# Shaping a minibinder against a putative viral nuclease

The target was a putative nuclease from a viral metagenome. The binding site covered a helix near its N-terminus, the loop that follows, and nearby parts of a strand and another helix. All structures and binding outcomes described here came from computation, not from experiments.

Target sequence: MIYLDDRVGAKELFPYFGVGSCKIQRLSYGDVMFTGNGPEGVTYRIGIERKVVRDLISSMANGRLVGHQLAGMKNSYNVVYVLVEGAFRPAQDSGLVEMYSRHCWHVADFGESRRRFMYRDIVAFLNTLGICGGVTVLRAGTRVETAAIVSALHYWWTNKEFEEHHGHMKEFVPEVVLPLGKVSTVRRVAMTLPGIGWELSSRVADKFENVLQMVSAPVEEWETIPGIGNGIATKAVRELRGLE

Starting binder, 72 residues: SIYDLIAELYEELEDGDPEDAEEMQEMLDEMYAYLLEYAAENIDDEEDREAMEEFINESYEIYEDVIEEAES

Here is the predicted structure of the unmutated complex.
Amino acid sequence: MIYLDDRVGAKELFPYFGVGSCKIQRLSYGDVMFTGNGPEGVTYRIGIERKVVRDLISSMANGRLVGHQLAGMKNSYNVVYVLVEGAFRPAQDSGLVEMYSRHCWHVADFGESRRRFMYRDIVAFLNTLGICGGVTVLRAGTRVETAAIVSALHYWWTNKEFEEHHGHMKEFVPEVVLPLGKVSTVRRVAMTLPGIGWELSSRVADKFENVLQMVSAPVEEWETIPGIGNGIATKAVRELRGLE
Amino acid sequence: SIYDLIAELYEELEDGDPEDAEEMQEMLDEMYAYLLEYAAENIDDEEDREAMEEFINESYEIYEDVIEEAES
């Protein structure tokens, strides 16, 4: 079941869905919500914020960015989408953003200052929203496409278990599994020492069982570690013991 | 399909250039009558027809509110 917020900006999408596919319900955050099949059989709550492109760019002009709404969305939902609805493109000669209305493209003014934006600045903002904001950014040209995307996402999240989607990606999974969350305390401390990186810190962690043993070891014991000579060993012992 | 017809008509309502909310409401009323007649003529199964008519009614009521809110 897809839930649409009961306010303007969301409820006008209702006619574009199928019989029995959506309901109107007040949402504290976002325009669309549904539940789906998360990892390991966990039910996920998915939230979608719909932004008409003119309103999005106007928010950039006013300096009032979606920080409050984005924070509320991320606290309310396991997965957050931002769906940008509307046609825009770069002007060929200037790179200024053009919008489509009344059957033509024209360079648009935004905000009270009648500010113009470079297309690259809009793309950069959307990329920042995705990369730094931790949301998935999607684009739709029309309301019909918005409803189709929402329905396709709902189908993706409910049609099968989460793990079944990864089958298409098996060919791109590296053969080497990088150890996350298995880095020992010895290795983590060793990586902070001068001249000891990822590979040498592993060898340090093979030599010493705990941090007390590592800190207590003399230079001679460090030198038994492959790739660690007198220079690195001396610096490591001095650093760990607070000697300059 | 009737879903495609519904989406097309609502998109035309949004993309149209009605002079005011009263004109927009008149267009909505015409679409509503047309869609109910279309459903009655083209959906043979009674249960499916009743579900579609309920959807058409609900869409109409929501859009009445959308038009009314746009006035304020």

At the centre of the site lay the target's Phe14, Pro15 and Tyr16, which led into the loop of Phe17, Gly18 and Val19. Around them were the charged Lys11, Glu12 and Arg143 and the hydrophobic Val8, Ile24 and Val144. The binder met this surface with its first and third helices. Each variant was made from the best design so far, called the baseline, and compared with it.

## The third helix and the target's Phe14

The binder mutation Ile62→Val lowered predicted affinity sharply. Isoleucine had rested against the target's Lys11, Phe14 and Ile24, whereas valine, one carbon smaller, no longer reached Ile24. The binder's Ile6 also lost touch with the target's Pro15, as did its Ser59 with Phe14. A new hydrogen bond from binder Tyr63 to the backbone of target Glu12 apparently could not offset the looser packing in this design.

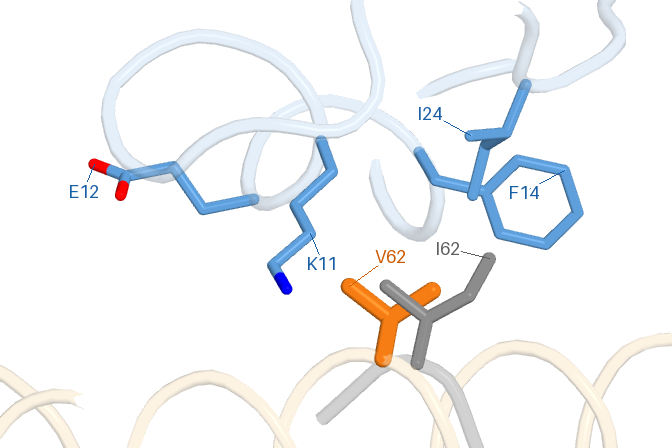
Ile62→Val beside the target's Lys11, Phe14 and Ile24, with the old side chain in gray, the new one in orange and target residues in blue. In every panel, a dashed line is a polar contact in that particular model; some don't hold up in repeat predictions, and the text doesn't count them.

Ile62→Trp came out far behind the starting design in the prediction. The variant could not be placed on the target with confidence, leaving no contacts to interpret. The bulky indole may simply not have fitted among the target's Lys11, Phe14 and Ile24.

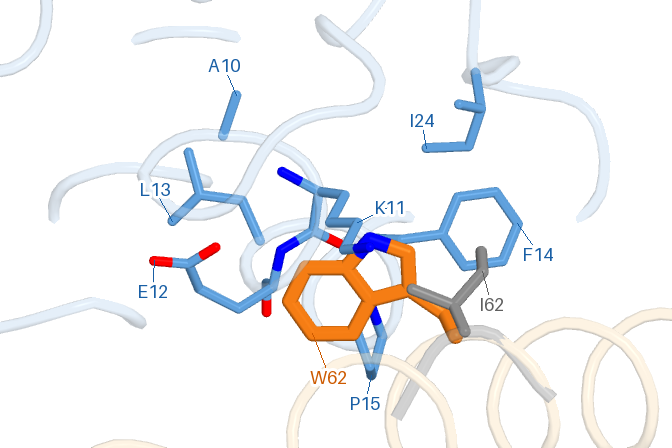
Ile62→Trp laid onto the earlier design's pose, near the target's Lys11, Phe14 and Ile24.

With Phe55→His, two turns earlier on the same helix, predicted affinity rose sharply, and the variant became the baseline. Phenylalanine had lain against the target's Phe14, Pro15, Phe17 and Val19. Histidine kept that packing, except with Phe17, and formed hydrogen bonds to the backbone of Pro15 and Phe17. The binder's Tyr63 also bonded to the backbone of target Glu12, though Ser59 and Val66 on its helix lost some packing. Backbone groups are often exposed where a helix ends, and a polar ring probably satisfied them as phenylalanine could not.

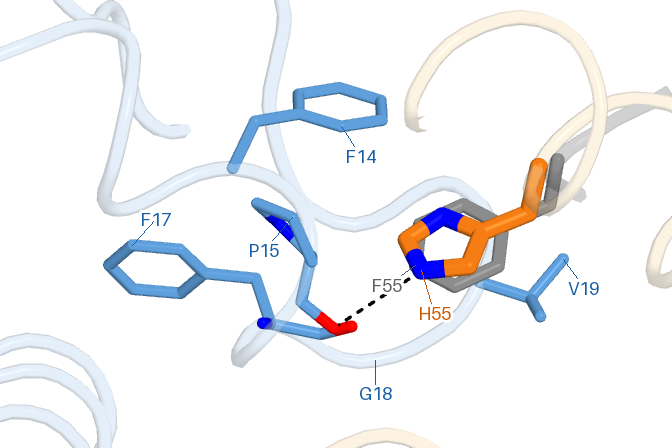
Phe55→His with the target's Phe14, Pro15, Phe17 and Val19.

## Around the target's Pro15 and its neighbouring loop

The variant combining Glu14→Asp in the first helix with Tyr63→Arg in the third was predicted to bind far more weakly. Aspartate kept the salt bridge to the target's Arg143 but no longer packed against it. Tyr63 had covered the target's Glu12 and Pro15 and hydrogen-bonded to Arg143 and the Glu12 backbone, while arginine found no lasting contact. The binder shifted, and its Tyr3 and Ile6 came away from the target. Repulsion from Arg143 was a plausible cause, although the two mutations could not be separated here.

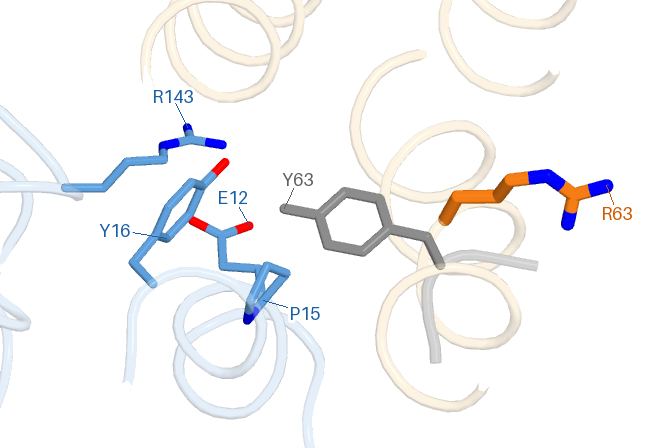
Tyr63→Arg with the target's Glu12, Pro15, Tyr16 and Arg143.

Tyr10→Arg, in the first helix, had a strongly negative predicted effect. The tyrosine had sat against the target's Pro15 and Tyr16, and with arginine no reliable binding arrangement emerged. A flexible, charged chain was probably a poor substitute for a flat ring against these cyclic side chains.

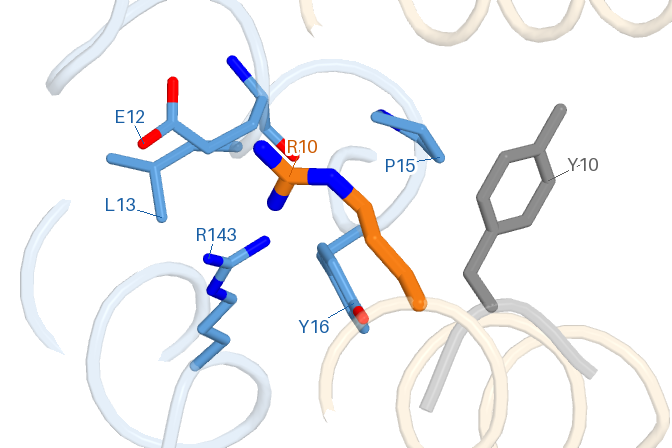
Tyr10→Arg laid onto the earlier design's pose, near the target's Pro15, Tyr16 and Arg143.

Predicted affinity fell when Tyr10→Phe was paired with Tyr63→Arg. Phe10 lost the tyrosine's seat on the target's Pro15 and only grazed Tyr16 and Arg143. Arg63 touched Pro15 and hydrogen-bonded to Tyr16, but lacked the old bonds to Glu12 and Arg143. The binder's Glu14 ended up near the like-charged target Glu12, and its Tyr3 and Ile6 again lost their contacts. This variant alone could not show which mutation was responsible.

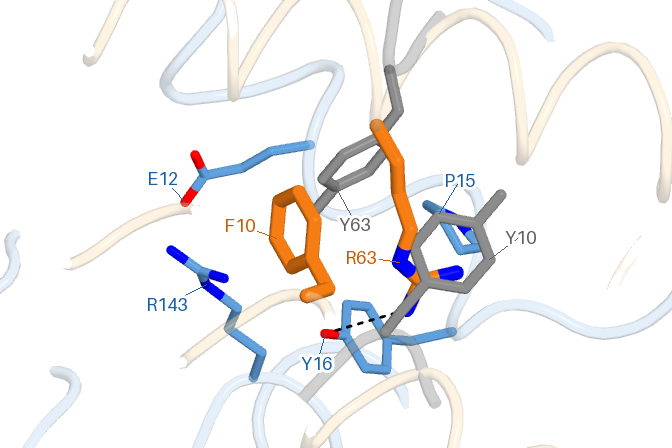
Tyr10→Phe and Tyr63→Arg with the target's Glu12, Pro15, Tyr16 and Arg143.

The Ile62→Tyr variant was predicted to bind much more weakly than the baseline. As with tryptophan, its position on the target was too uncertain to describe. Together, the two suggested that the space by the target's Lys11, Phe14 and Ile24 had little room for a large aromatic ring.

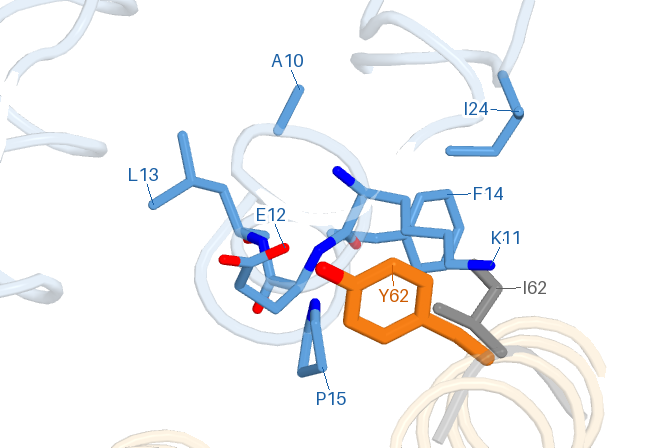
Ile62→Tyr laid onto the earlier design's pose, near the target's Lys11, Phe14 and Ile24.

Tyr3→His, at the start of the first helix, came out ahead in the prediction and joined His55 in the baseline. Both the old and the new ring leaned on Gly18 and Val19 in the target's loop, so the contacts did not explain the gain.

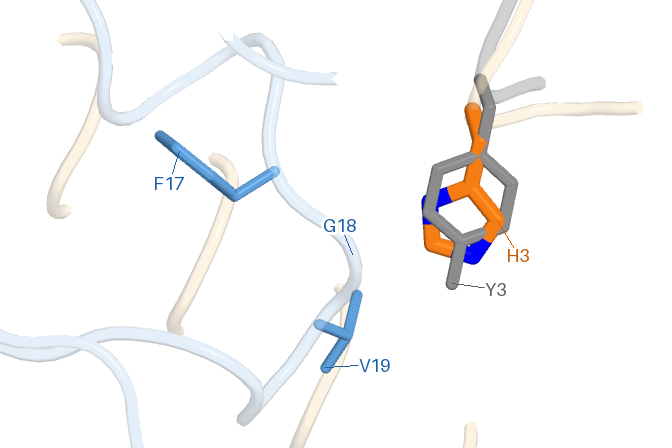
Tyr3→His beside the target's Phe17, Gly18 and Val19.

His3→Phe together with Tyr63→Lys brought a large fall in predicted affinity. Phe3 lay against the target's Tyr16, Phe17 and Gly18, leaving Val19. Lys63 hydrogen-bonded to target Tyr16, but gave up the tyrosine's contacts and placed a positive charge near Arg143. Hydrogen bonds from the first helix's backbone to Tyr16 also disappeared, along with the bond from binder His55 to Pro15. Either mutation could have contributed, but the result echoed those with arginine at position 63.

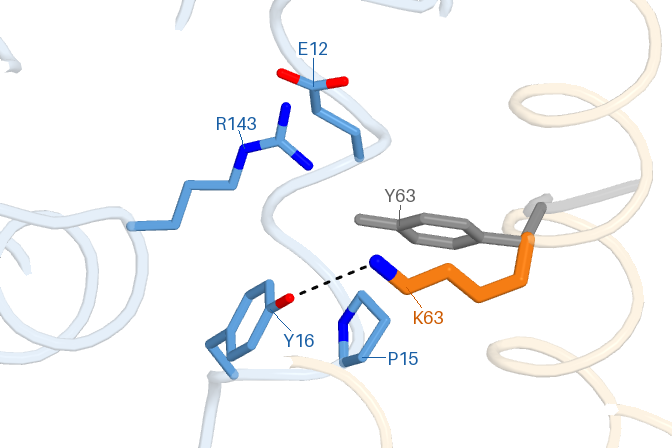
Tyr63→Lys with the target's Glu12, Pro15, Tyr16 and Arg143.

On its own, Tyr10→Phe left predicted affinity about the same and was not kept. Phenylalanine still covered the target's Pro15 and Tyr16, although the hydrogen bond from its backbone to Tyr16 was lost. The ring therefore seemed to matter more than the hydroxyl, which made Arg63 the likelier problem in the earlier pairing.

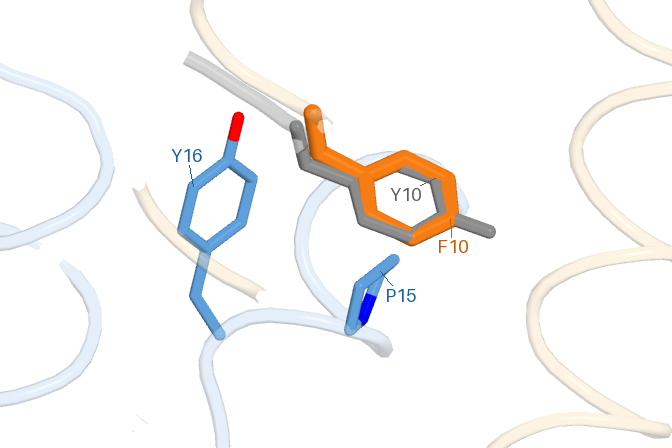
Tyr10→Phe against the target's Pro15 and Tyr16.

## Hydrophobic contacts along both helices

The predicted effect of Ala7→Val with Glu58→Ile was positive, and both entered the baseline. In the first helix, alanine had touched only the target's Tyr16, while valine also reached Val144. In the third, isoleucine took over glutamate's contact with target Phe14, offering the ring a wholly nonpolar neighbour. Better hydrophobic packing was a reasonable explanation, though neither mutation was tested alone.

Nearby contacts rearranged too. The salt bridge to the target's Lys11 passed from the binder's Glu69 to Asp65, binder Val66 exchanged Lys11 for Val8, and binder Glu14 gained contact with Tyr16.

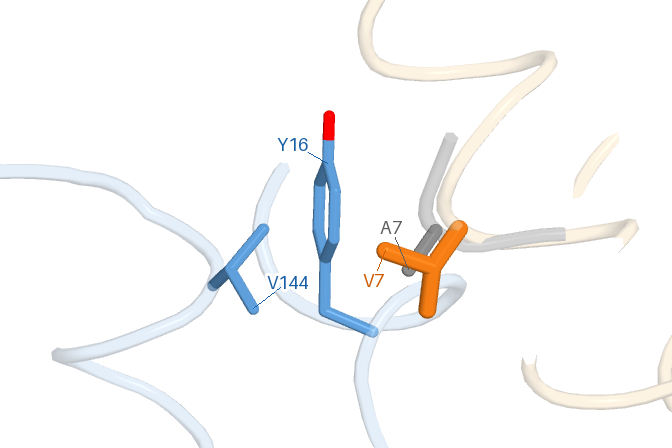
Ala7→Val with the target's Tyr16 and Val144.

Ile62→Val combined with Tyr63→Trp came out roughly level in the prediction, so the baseline stood. Valine touched the target's Lys11 but neither Phe14 nor Ile24. Tryptophan preserved the packing against Glu12 and Pro15 and the hydrogen bond to the Glu12 backbone, losing the bond to Arg143. An aromatic side chain with a hydrogen-bond donor thus appeared able to do much of the tyrosine's job.

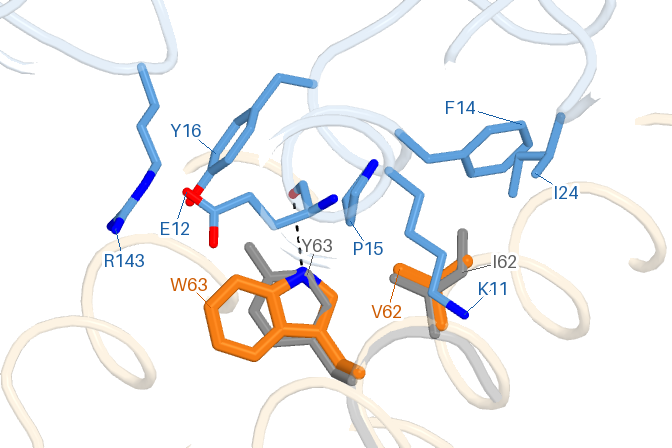
Ile62→Val and Tyr63→Trp with the target's Lys11, Glu12, Phe14, Pro15, Ile24 and Arg143.

Ile62→Val alone, on this baseline, made little difference to predicted affinity and was not carried forward. Again valine reached only the target's Lys11, and the binder's Glu14 stopped packing against Tyr16. The same mutation had been very costly in the starting design. The mutations adopted since may have made the interface less dependent on this position, a reminder that a substitution's effect depends on the sequence around it.

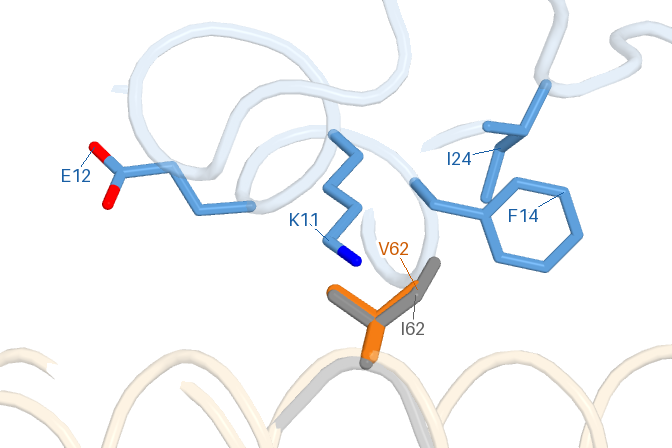
Ile62→Val with the target's Lys11, Glu12, Phe14 and Ile24.

## The rim and the target's Arg143

Glu69→His, near the end of the third helix, had an essentially neutral predicted effect and was set aside. Both side chains touched the target's Val8. Glu69 had already given up its salt bridge to Lys11, which may explain why its charge was dispensable.

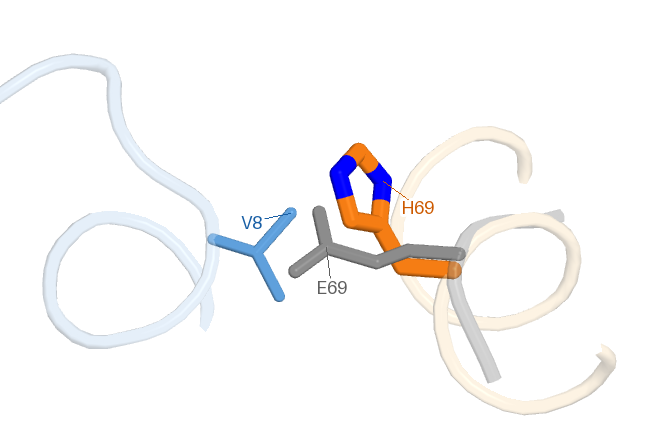
Glu69→His beside the target's Val8.

With Leu9→Asn in the first helix, predicted affinity held about steady, and leucine stayed. Neither residue made sustained contact with the target. Changes elsewhere, including a new contact from binder His3 to target Tyr16 and the loss of His55's hydrogen bond to Pro15, had no clear net effect.

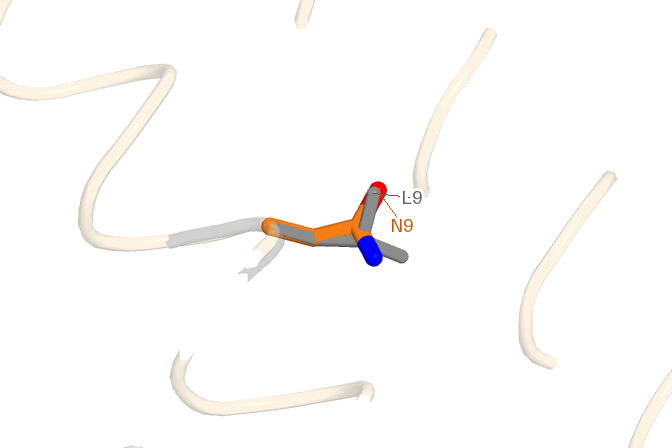
Leu9→Asn, with no target residue close enough to be drawn.

The variant carrying Glu11→Arg and Ile58→Gln was predicted to bind about as tightly as the baseline, which remained unchanged. Position 11 still touched the target's Val144 despite the reversed charge, and position 58 still touched Phe14. Long polar side chains can pack through their methylene groups, which may have sufficed at both positions. This also cautioned against crediting the earlier gain to Ile58 alone.

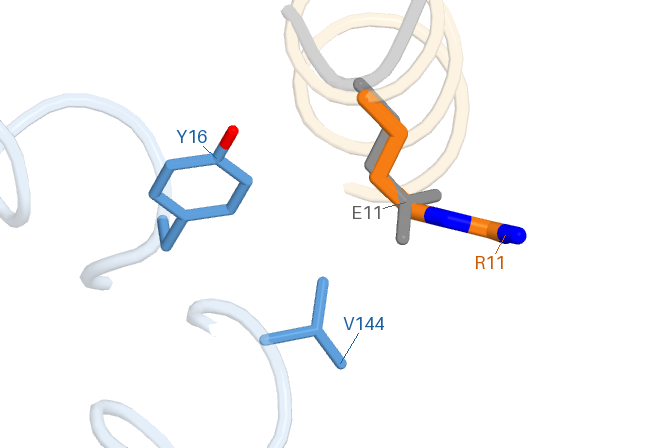
Glu11→Arg with the target's Tyr16 and Val144.

Tyr10→Phe with Glu14→Ala came out neither clearly ahead nor behind in the prediction, and the pair was not adopted. Phe10 retained the tyrosine's contacts with the target's Pro15 and Tyr16. Ala14 still touched Arg143, but lost glutamate's salt bridge to it and its contacts with Tyr16. The binder's Tyr63 lost its bond to Arg143 as well, while the backbone of its Glu11 regained one to Tyr16. Salt bridges compete with water, and this one may have contributed little.

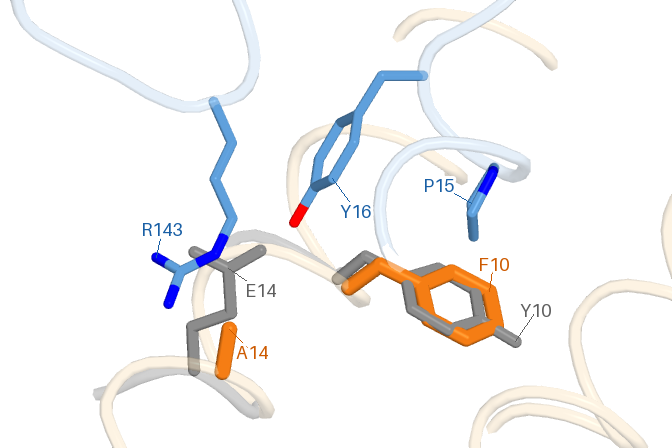
Tyr10→Phe and Glu14→Ala with the target's Pro15, Tyr16 and Arg143.

Glu14→Asp alone barely moved predicted affinity, so glutamate was retained. The shorter side chain kept the salt bridge to the target's Arg143 and the hydrogen bond to Tyr16, without packing against either. Although the baseline had changed in between, this suggested that Tyr63→Arg had been the main liability when the two were combined.

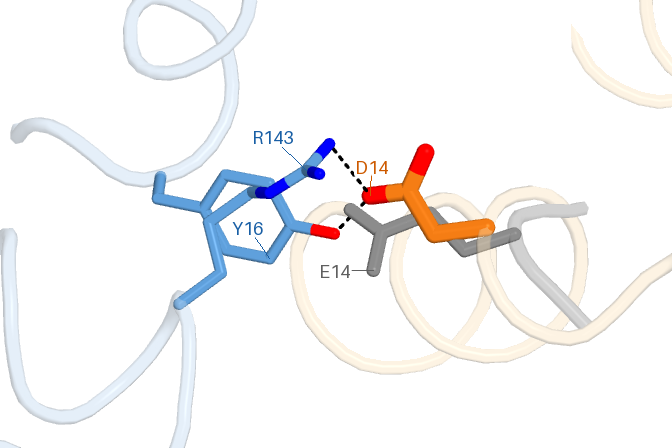
Glu14→Asp with the target's Tyr16 and Arg143.

## The whole interface

The best design carried Tyr3→His, Ala7→Val, Phe55→His and Glu58→Ile. It was predicted to bind far more tightly than the starting binder, and its interface was modelled with confidence.

Final sequence: SIHDLIVELYEELEDGDPEDAEEMQEMLDEMYAYLLEYAAENIDDEEDREAMEEHINISYEIYEDVIEEAES

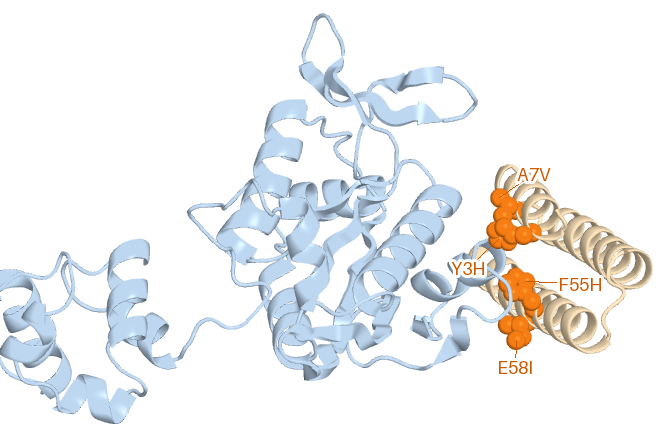
The final complex, with the target in pale blue, the binder in pale orange and the side chains that differ from the start as orange spheres.

The predictions favored a binder that surrounded the target's Phe14, Pro15 and Tyr16 with rings and compact hydrophobic groups while hydrogen-bonding to the nearby backbone. Binder positions 10, 55, 62 and 63 appeared to carry the interface. Histidine at 55 gave the clearest gain, probably by adding backbone hydrogen bonds to ring packing. Position 10 suited tyrosine or phenylalanine, and position 63 suited tyrosine, with tryptophan tolerated in the pairing tested. At 62, isoleucine was the safest choice, since valine matched it only in the improved design.

Around that core, the predictions favored histidine at 3 and the combination of valine at 7 with isoleucine at 58, while positions 9, 11, 14, 58 and 69 each tolerated some change. They argued against a large aromatic ring at 62, arginine at 10 and, judging from paired mutations, a positive charge at 63 beside the target's Arg143.